The surface this nanobody covers on DNA binding protein VP5, from Gokushovirinae environmental samples, is a patch of strands and adjoining loops rich in aromatic and aliphatic side chains.

The target sequence is: MAKFVICSVMDNAVAAFMQPFFAKSVGEARRSFRDAVGDPKMEFNKHPEDYHLYQFGTWDDIGRFDLLAEPEKLASATDYSDVT

The starting nanobody is: EVQLQASGGGLVQPGGSLRLSCAASGIIFSLYIWSWYRQAPGKQREVVATIDYRGEALYQDSVEGRFTISRDMAKNTVYLQMNSLKPEDTAVYFCNALKFSRKRKQYWGQGTQVTVSS

Predicted structure:
Amino acid sequence: MAKFVICSVMDNAVAAFMQPFFAKSVGEARRSFRDAVGDPKMEFNKHPEDYHLYQFGTWDDIGRFDLLAEPEKLASATDYSDVT
Amino acid sequence: EVQLQASGGGLVQPGGSLRLSCAASGIIFSLYIWSWYRQAPGKQREVVATIDYRGEALYQDSVEGRFTISRDMAKNTVYLQMNSLKPEDTAVYFCNALKFSRKRKQYWGQGTQVTVSS
Repeated sequence: MAKFVICSVMDNAVAAFMQPFFAKSVGEARRSFRDAVGDPKMEFNKHPEDYHLYQFGTWDDIGRFDLLAEPEKLASATDYSDVT
Repeated sequence: EVQLQASGGGLVQPGGSLRLSCAASGIIFSLYIWSWYRQAPGKQREVVATIDYRGEALYQDSVEGRFTISRDMAKNTVYLQMNSLKPEDTAVYFCNALKFSRKRKQYWGQGTQVTVSS
């Protein structure tokens, strides 16, 4: 039985969510986001104060797509930046 | 104005095929998660297949291997190819577009009836 989370990244500079995507888990979504923040080519690395990862709900293979009443922040790009 | 027009339903014998189409207007296609739902009489509406902007598709277990969701971004159209149809696939099918913003935006097409019977 597969269960997926639906996520998107908030870009505060434009006050909008980026293209939504599925991930296998909250942990995978966070890891992928952390990897993107660590990539010098990514805007997440260049302007971490603007980017925040959110979860919007879950999808499962028994036919349920359960959306949260409110999106849940999972991480901010500044959580992973070397701002020390 | 956003409009979703679903079509392609019909009556088909078990083992047959149908292709559903959902033409969208008034949207930027990649900002949405696209899904096909179905609702059989007396049952709750359920998600059958979904596709994200990367083209990654997820399928309900009961249809995996038989149904294929796809999109044509140039035409703003989502498809559901349904093969090896079974009587339990009988339902009204709906396309759905979901965008996340400050206010969640969700759009539904009109249902198209799929009936699988001998």

Every structure and change in binding here is computed, not measured. Residues are numbered sequentially along each chain, not by an antibody scheme. Substitutions go into the working design, the best binder so far.

## Position 53

In CDR2, Tyr53 rests against the target's Gln19 and Pro20. Is the p.Tyr53Trp design a tighter or looser binder than the start?

Far looser, by prediction, with no reliable placement on the target. The larger indole may not fit against this loop.

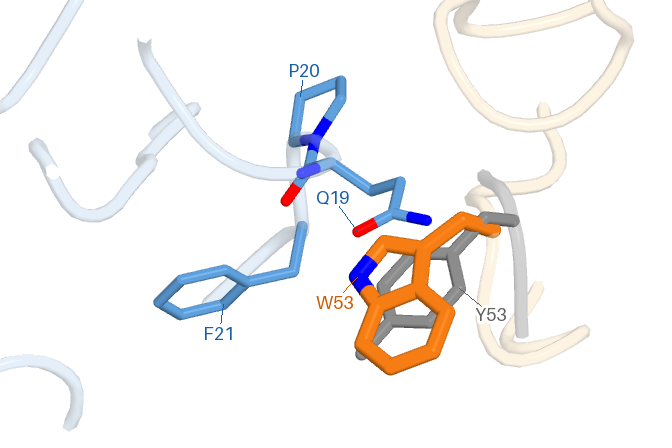
Substitution p.Tyr53Trp, old side chain gray and new orange, with target Gln19, Pro20 and Phe21 in blue. In every panel, a dashed line is a polar contact in that particular model; some don't hold up in repeat predictions, and the text doesn't count them.

## Positions 100 and 104

In CDR3, Phe100 contacts target Ile6, Phe17, Pro20, Phe56 and Leu67, while Arg104 touches target Leu67 and hydrogen-bonds to the Leu68 backbone. Is binding better after p.Phe100Val and p.Arg104Tyr?

No, predicted binding is far worse. Without a dependable complex, contacts cannot explain why, and neither substitution can be singled out.

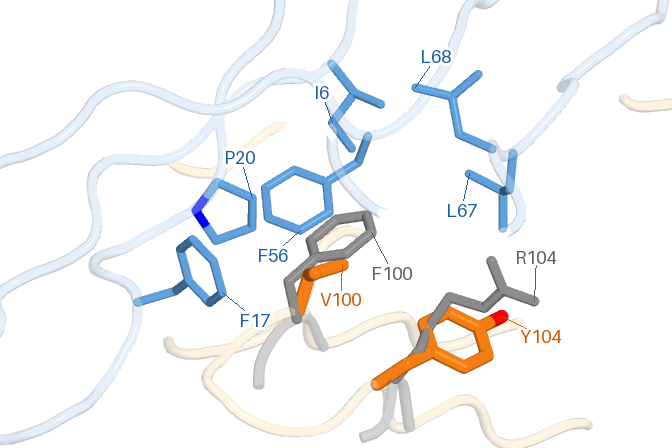
Substitutions p.Phe100Val and p.Arg104Tyr, overlaid on the earlier pose, near target Pro20, Phe56 and Leu67.

## Positions 58 and 98

Leu58 in CDR2 lies against target Phe4, Phe22 and Trp59, and Leu98 in CDR3 against target Leu67. Do p.Leu58Trp and p.Leu98Ile raise, lower or preserve binding?

They sharply lower predicted binding, leaving the docking uncertain. Tryptophan may crowd the aromatic cluster, though isoleucine could also contribute.

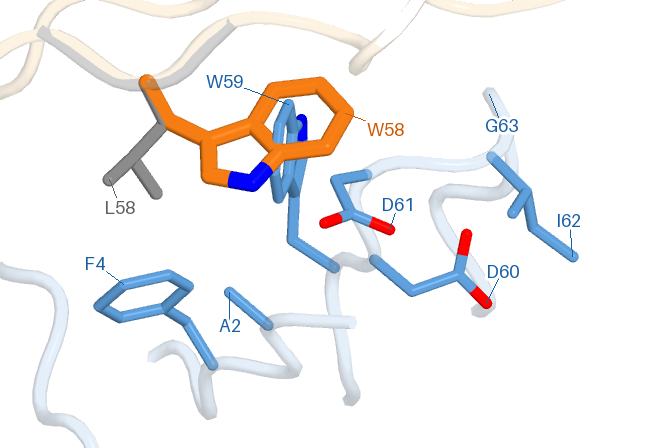
Substitution p.Leu58Trp, overlaid on the earlier pose, near target Phe4, Trp59 and Asp61.

## Positions 56 and 58

Leu58 touches those three rings, while its CDR2 neighbour Glu56 has no consistent partner. With p.Glu56Val and p.Leu58Pro, would the complex be more or less stable?

More stable, as modelled, and this becomes the working design. Pro58 keeps all three contacts, Val56 reaches target Phe22, and binder Arg54 gains target Phe21, although framework contacts with target Ile62 and Gly63 are lost. A stiffer backbone and an uncharged neighbour plausibly suit this nonpolar patch.

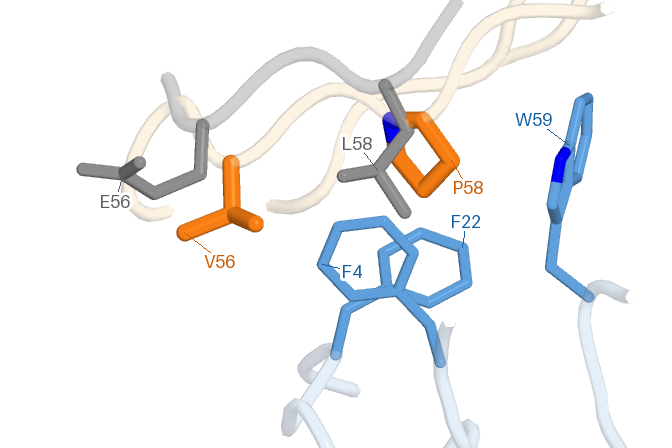
Substitutions p.Glu56Val and p.Leu58Pro beside target Phe4, Phe22 and Trp59.

## Positions 59 and 100

Tyr59 in CDR2 grazes target Lys3 and Trp59; Phe100 now meets target Ile6, Pro20, Phe56 and Leu67. Do p.Tyr59Arg and p.Phe100Leu make a tighter or looser binder?

A far looser one is predicted, with no settled orientation. Arginine near the target's Lys3 may be repelled, but its effect is not isolated.

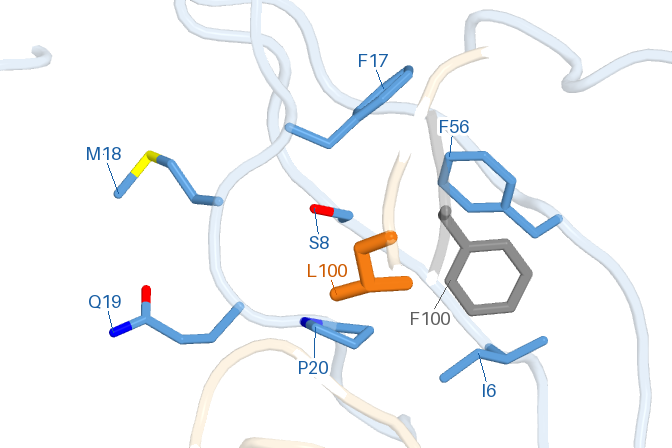
Substitution p.Phe100Leu, overlaid on the earlier pose, near target Ile6, Pro20 and Phe56.

## Positions 30 and 52

Ser30 in CDR1 brushes target Gln19 and Pro20. Asp52 in CDR2 contacts target Phe21 and Phe22, hydrogen-bonding to the latter's backbone. Does binding improve with p.Ser30Val and p.Asp52Met?

No, it is computed to be much worse, and no trustworthy complex emerges. Methionine probably cannot replace aspartate's hydrogen bond.

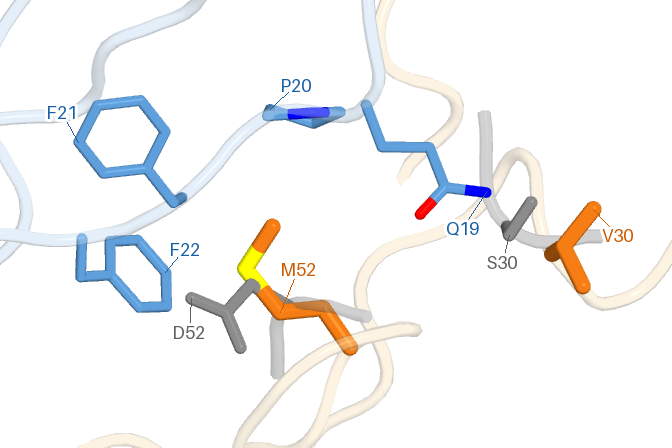
Substitutions p.Ser30Val and p.Asp52Met along target Gln19 through Phe22.

## Positions 33 and 104

Ile33 in CDR1 nestles among target Ile6, Pro20, Phe22 and Phe65; Arg104 still holds target Leu67 and Leu68. Do p.Ile33Leu and p.Arg104Tyr raise, lower or preserve affinity?

They raise predicted affinity, and both carry forward. Leu33 keeps the same partners. Tyr104 lies against target Phe56 and Leu67 and hydrogen-bonds to the backbones of Phe56 and Leu68, while the framework regains target Gly63. Tyrosine's combination of ring and hydroxyl may help, though leucine could share the credit.

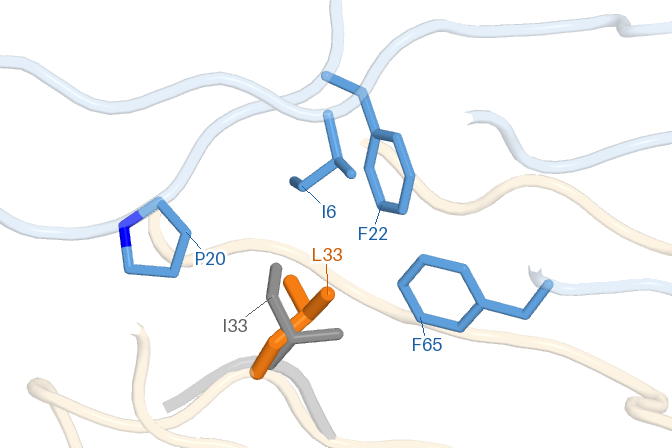
Substitution p.Ile33Leu among target Ile6, Pro20, Phe22 and Phe65.

## Positions 52 and 102

Asp52 still bonds to the target's Phe22 backbone, whereas Arg102 in CDR3 lacks a lasting contact. Would p.Asp52Gln and p.Arg102Lys make the complex more or less stable?

Far less stable in the prediction, with no clear binding mode. Both designs replacing Asp52 fare badly, suggesting that its short hydrogen-bond acceptor matters.

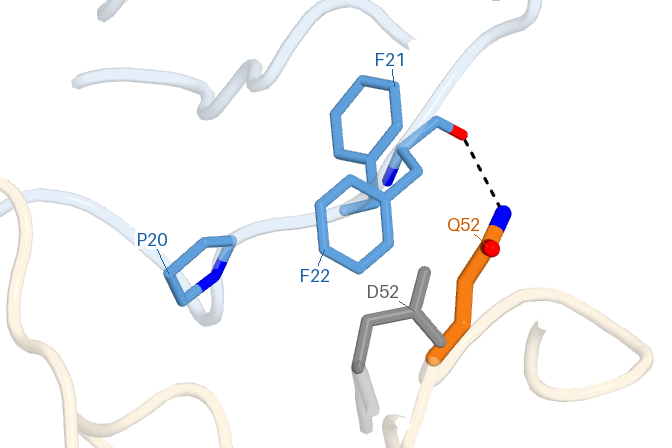
Substitution p.Asp52Gln beside target Pro20, Phe21 and Phe22.

## Positions 33 and 102

Leu33 sits among target Ile6, Pro20, Phe22 and Phe65, and Arg102 remains without a regular partner. Is binding tighter or looser with p.Leu33Lys and p.Arg102Leu?

Much looser, as computed, and the binder cannot be placed reliably. Burying lysine's charge among nonpolar groups is the likely cost.

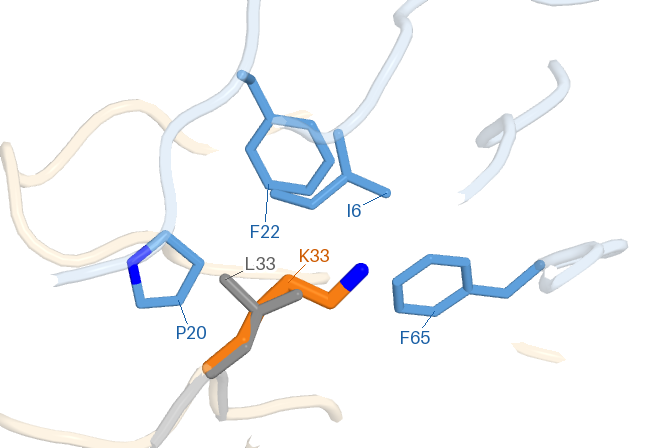
Substitution p.Leu33Lys, overlaid on the earlier pose, among target Ile6, Pro20, Phe22 and Phe65.

## Position 100

Phe100 currently touches target Ile6, Pro20 and Phe56. Is binding better after p.Phe100Val alone, or not?

Better, the prediction says, giving a new working design. Val100 keeps target Pro20 and Phe56, and binder Arg102 gains a hydrogen bond to target Tyr54, although salt bridges and a hydrogen bond to target Lys3 disappear. A smaller side chain may let CDR3 settle differently. Recall that Val100 with Tyr104 fares badly in the starting nanobody: the surrounding sequence evidently matters.

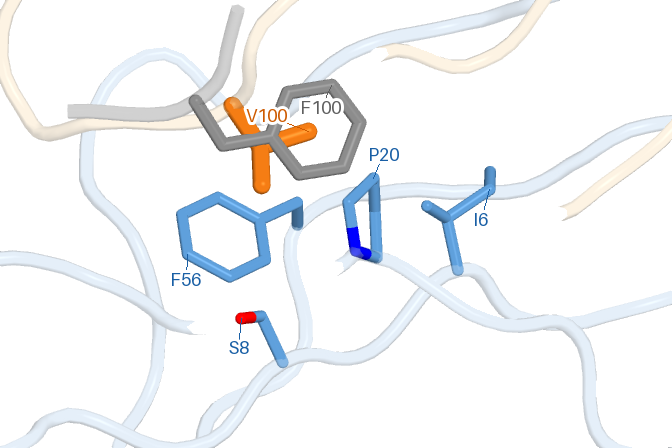
Substitution p.Phe100Val near target Ile6, Ser8, Pro20 and Phe56.

## Positions 50 and 56

Thr50 in CDR2 contacts target Phe22 and Trp59, hydrogen-bonding to the latter; Val56 now only skims target Phe4 and Phe22. Do p.Thr50Ile and p.Val56Ile raise, lower or preserve binding?

They greatly lower modelled binding. Ile50 adds target Phe65 but loses the hydrogen bond, and Ile56 hardly reaches target Phe22. Extra nonpolar contact apparently cannot replace threonine's hydroxyl.

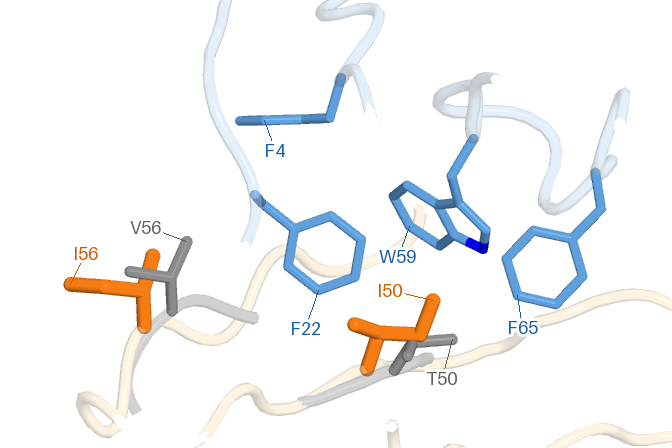
Substitutions p.Thr50Ile and p.Val56Ile beside target Phe4, Phe22, Trp59 and Phe65.

## Positions 58 and 100

Pro58 meets target Phe4, Phe22 and Trp59, and Val100 meets target Pro20 and Phe56. Would p.Pro58Leu and p.Val100Leu leave the complex more or less stable?

Less stable, by prediction. Leu58 retains its partners and Leu100 even adds target Ile6, so the contacts do not explain the decline.

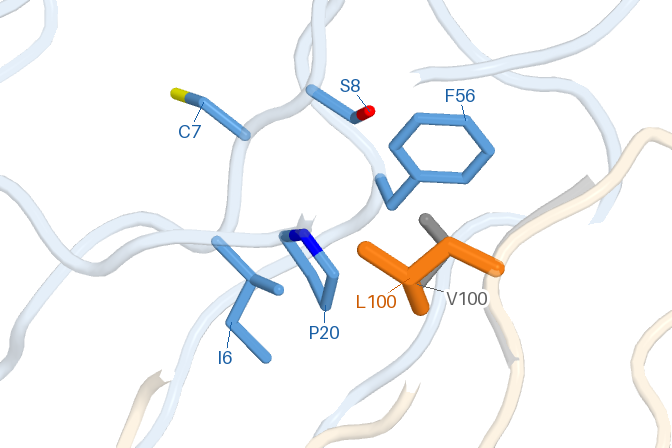
Substitution p.Val100Leu near target Ile6, Pro20 and Phe56.

## Position 58

Now take Pro58 alone, against the same three rings. Is the p.Pro58Leu design tighter or looser than the working design?

Looser, as modelled. Leucine touches the same residues, but binder Thr50 loses its bond to target Trp59, and binder Val47 and Leu98 lose target Arg64 and Phe65, respectively. Proline may therefore help by holding other residues in place.

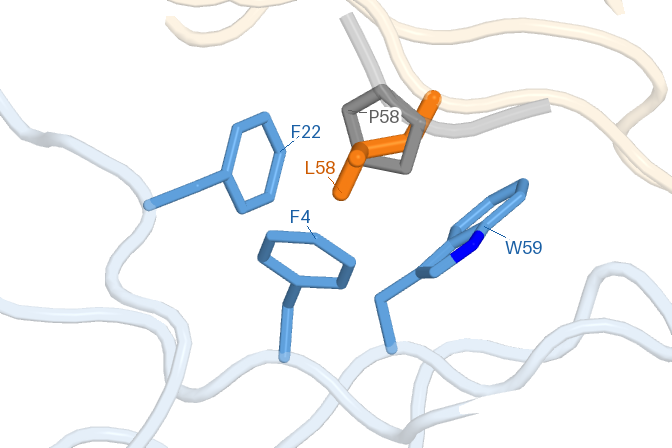
Substitution p.Pro58Leu against target Phe4, Phe22 and Trp59.

## Position 50

Thr50 touches target Phe22 and hydrogen-bonds to target Trp59. Is binding better after p.Thr50His?

No, it is predicted to be far worse. Like isoleucine, histidine keeps both neighbours and reaches target Phe65 but lacks the bond. The site seems to need a small, precisely placed polar group.

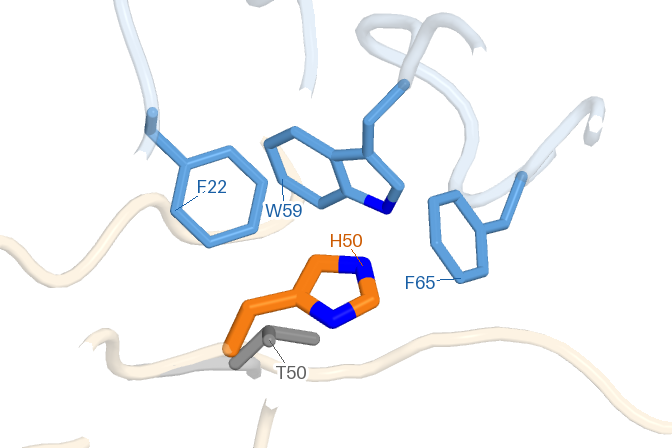
Substitution p.Thr50His beside target Phe22, Trp59 and Phe65.

## Position 58 again

Return to Pro58, resting on target Phe4, Phe22 and Trp59. Does p.Pro58Trp raise, lower or preserve affinity?

It lowers expected affinity steeply. Trp58 picks up target Lys3 and Asp61 but leaves target Trp59, which also loses its bond to binder Thr50. The bulky ring probably displaces this part of CDR2.

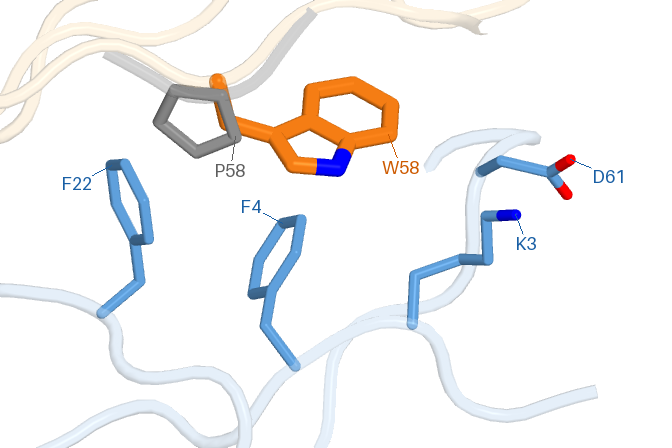
Substitution p.Pro58Trp, with the old binder overlaid on the new pose, near target Lys3, Phe4, Phe22 and Asp61.

## Positions 33 and 35

In CDR1, Leu33 contacts target Ile6, Pro20 and Phe22, while Ser35 scarcely reaches target Phe65. With p.Leu33Ile and p.Ser35Leu, is the complex more or less stable?

Much less stable, as computed. Leu35 engages target Phe65, but Ile33 loses target Ile6, binder Val47 sheds contacts, and binder Thr50 loses its hydrogen bond. Added bulk at 35 may wedge the surfaces apart.

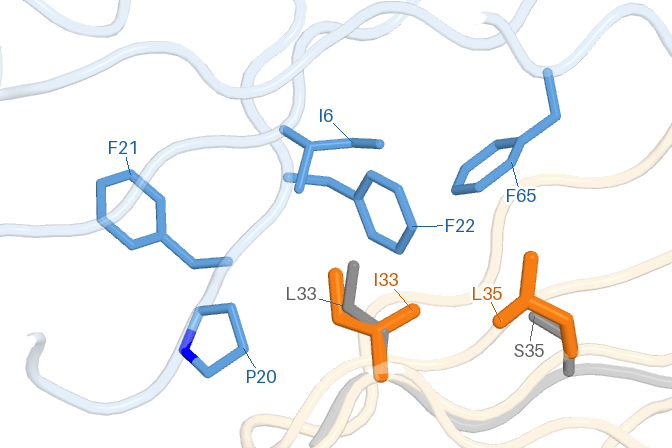
Substitutions p.Leu33Ile and p.Ser35Leu near target Ile6, Pro20, Phe22 and Phe65.

## Positions 54 and 100

Arg54 in CDR2 leans on target Phe21 and bonds to the Phe22 backbone; Val100 covers target Pro20 and Phe56. Do p.Arg54His and p.Val100Lys tighten or loosen binding?

They loosen predicted binding greatly, leaving no convincing arrangement. Histidine may fall short of the backbone, and lysine brings charge to a nonpolar site; either could be responsible.

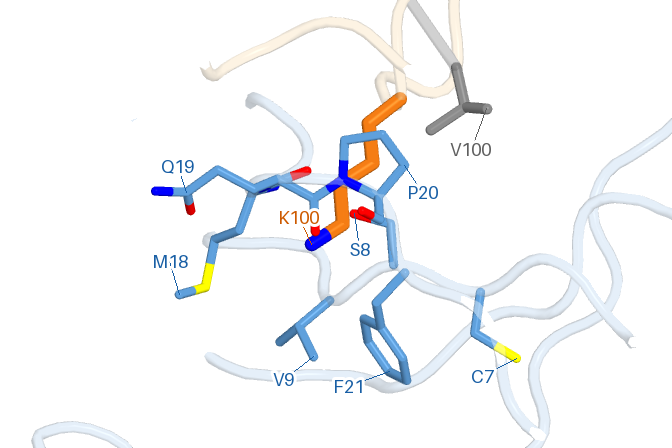
Substitution p.Val100Lys, overlaid on the earlier pose, near target Ser8, Gln19 and Pro20.

## Positions 30 and 35

Ser30 lightly touches target Gln19 and Pro20, as Ser35 does target Phe65. Is binding better with p.Ser30Asn and p.Ser35Lys?

No, it is far worse in the model, and the docking is unresolved. Lysine may be too long and too charged for the space beside target Phe65.

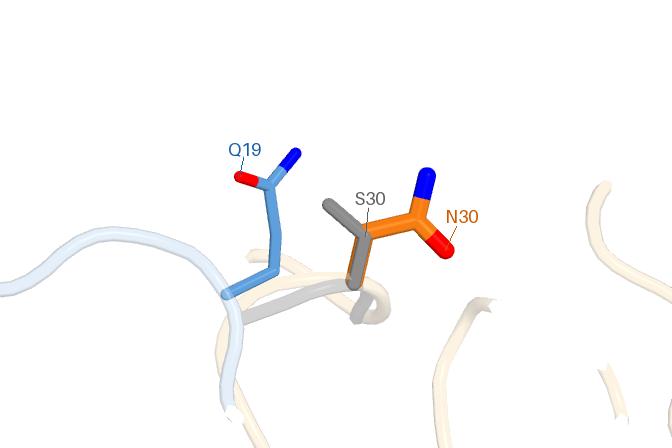
Substitution p.Ser30Asn, overlaid on the earlier pose, beside target Gln19.

## Positions 30 and 104

Ser30 skirts target Gln19 and Pro20, while Tyr104 engages target Phe56, Leu67 and Leu68. Do p.Ser30Leu and p.Tyr104Arg raise, lower or preserve binding?

They lower predicted binding. Leu30 only grazes target Gln19. Arg104 keeps target Leu67 and Leu68 but gives up both packing and hydrogen bonding with Phe56, which probably accounts for the loss.

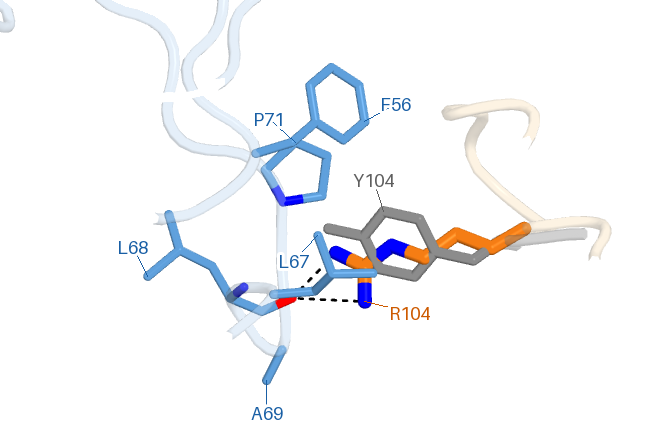
Substitution p.Tyr104Arg beside target Phe56, Leu67 and Leu68.

## What does this target want?

The best design carries p.Ile33Leu, p.Glu56Val, p.Leu58Pro, p.Phe100Val and p.Arg104Tyr. It is predicted to bind far better than the start, with a confidently modelled interface.

Its sequence is: EVQLQASGGGLVQPGGSLRLSCAASGIIFSLYLWSWYRQAPGKQREVVATIDYRGVAPYQDSVEGRFTISRDMAKNTVYLQMNSLKPEDTAVYFCNALKVSRKYKQYWGQGTQVTVSS

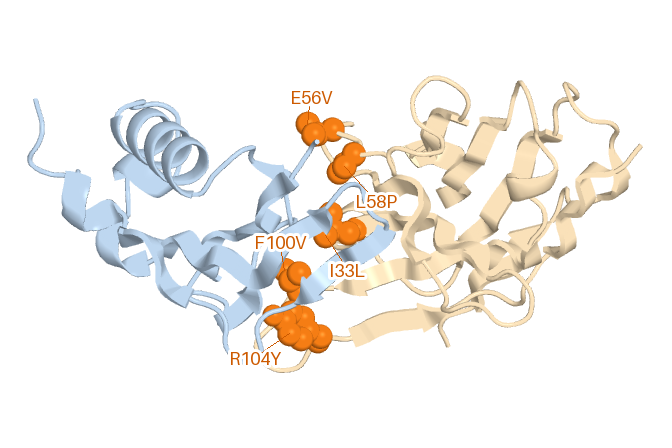
The whole final complex, target pale blue and binder pale orange, with side chains that differ from the start as orange spheres.

The predictions favor modestly sized nonpolar side chains on the target's hydrophobic face: binder Leu33 against Ile6, Pro20 and Phe22, binder Pro58 against Phe4, Phe22 and Trp59, and, once the other substitutions are present, binder Val100 against Pro20 and Phe56. Beside the target's Gln19 loop, they prefer tyrosine to tryptophan at 53.

They also favor well-placed hydrogen bonds: binder Thr50 to target Trp59, binder Asp52 and Arg54 to the target's Phe22 backbone, and binder Tyr104 to the backbones of target Phe56 and Leu68. Of these, only Thr50 is tested alone. Framework Val47 and Asp61 add backbone bonds to target Gly63 and Asp61, but are never varied.

The predictions argue against extra bulk at binder positions 50, 53 and 58 and, less certainly, against enlarging Ser35 or putting lysine at 33 or 100. On this surface, they give little reward for added contact that costs an existing hydrogen bond at Thr50.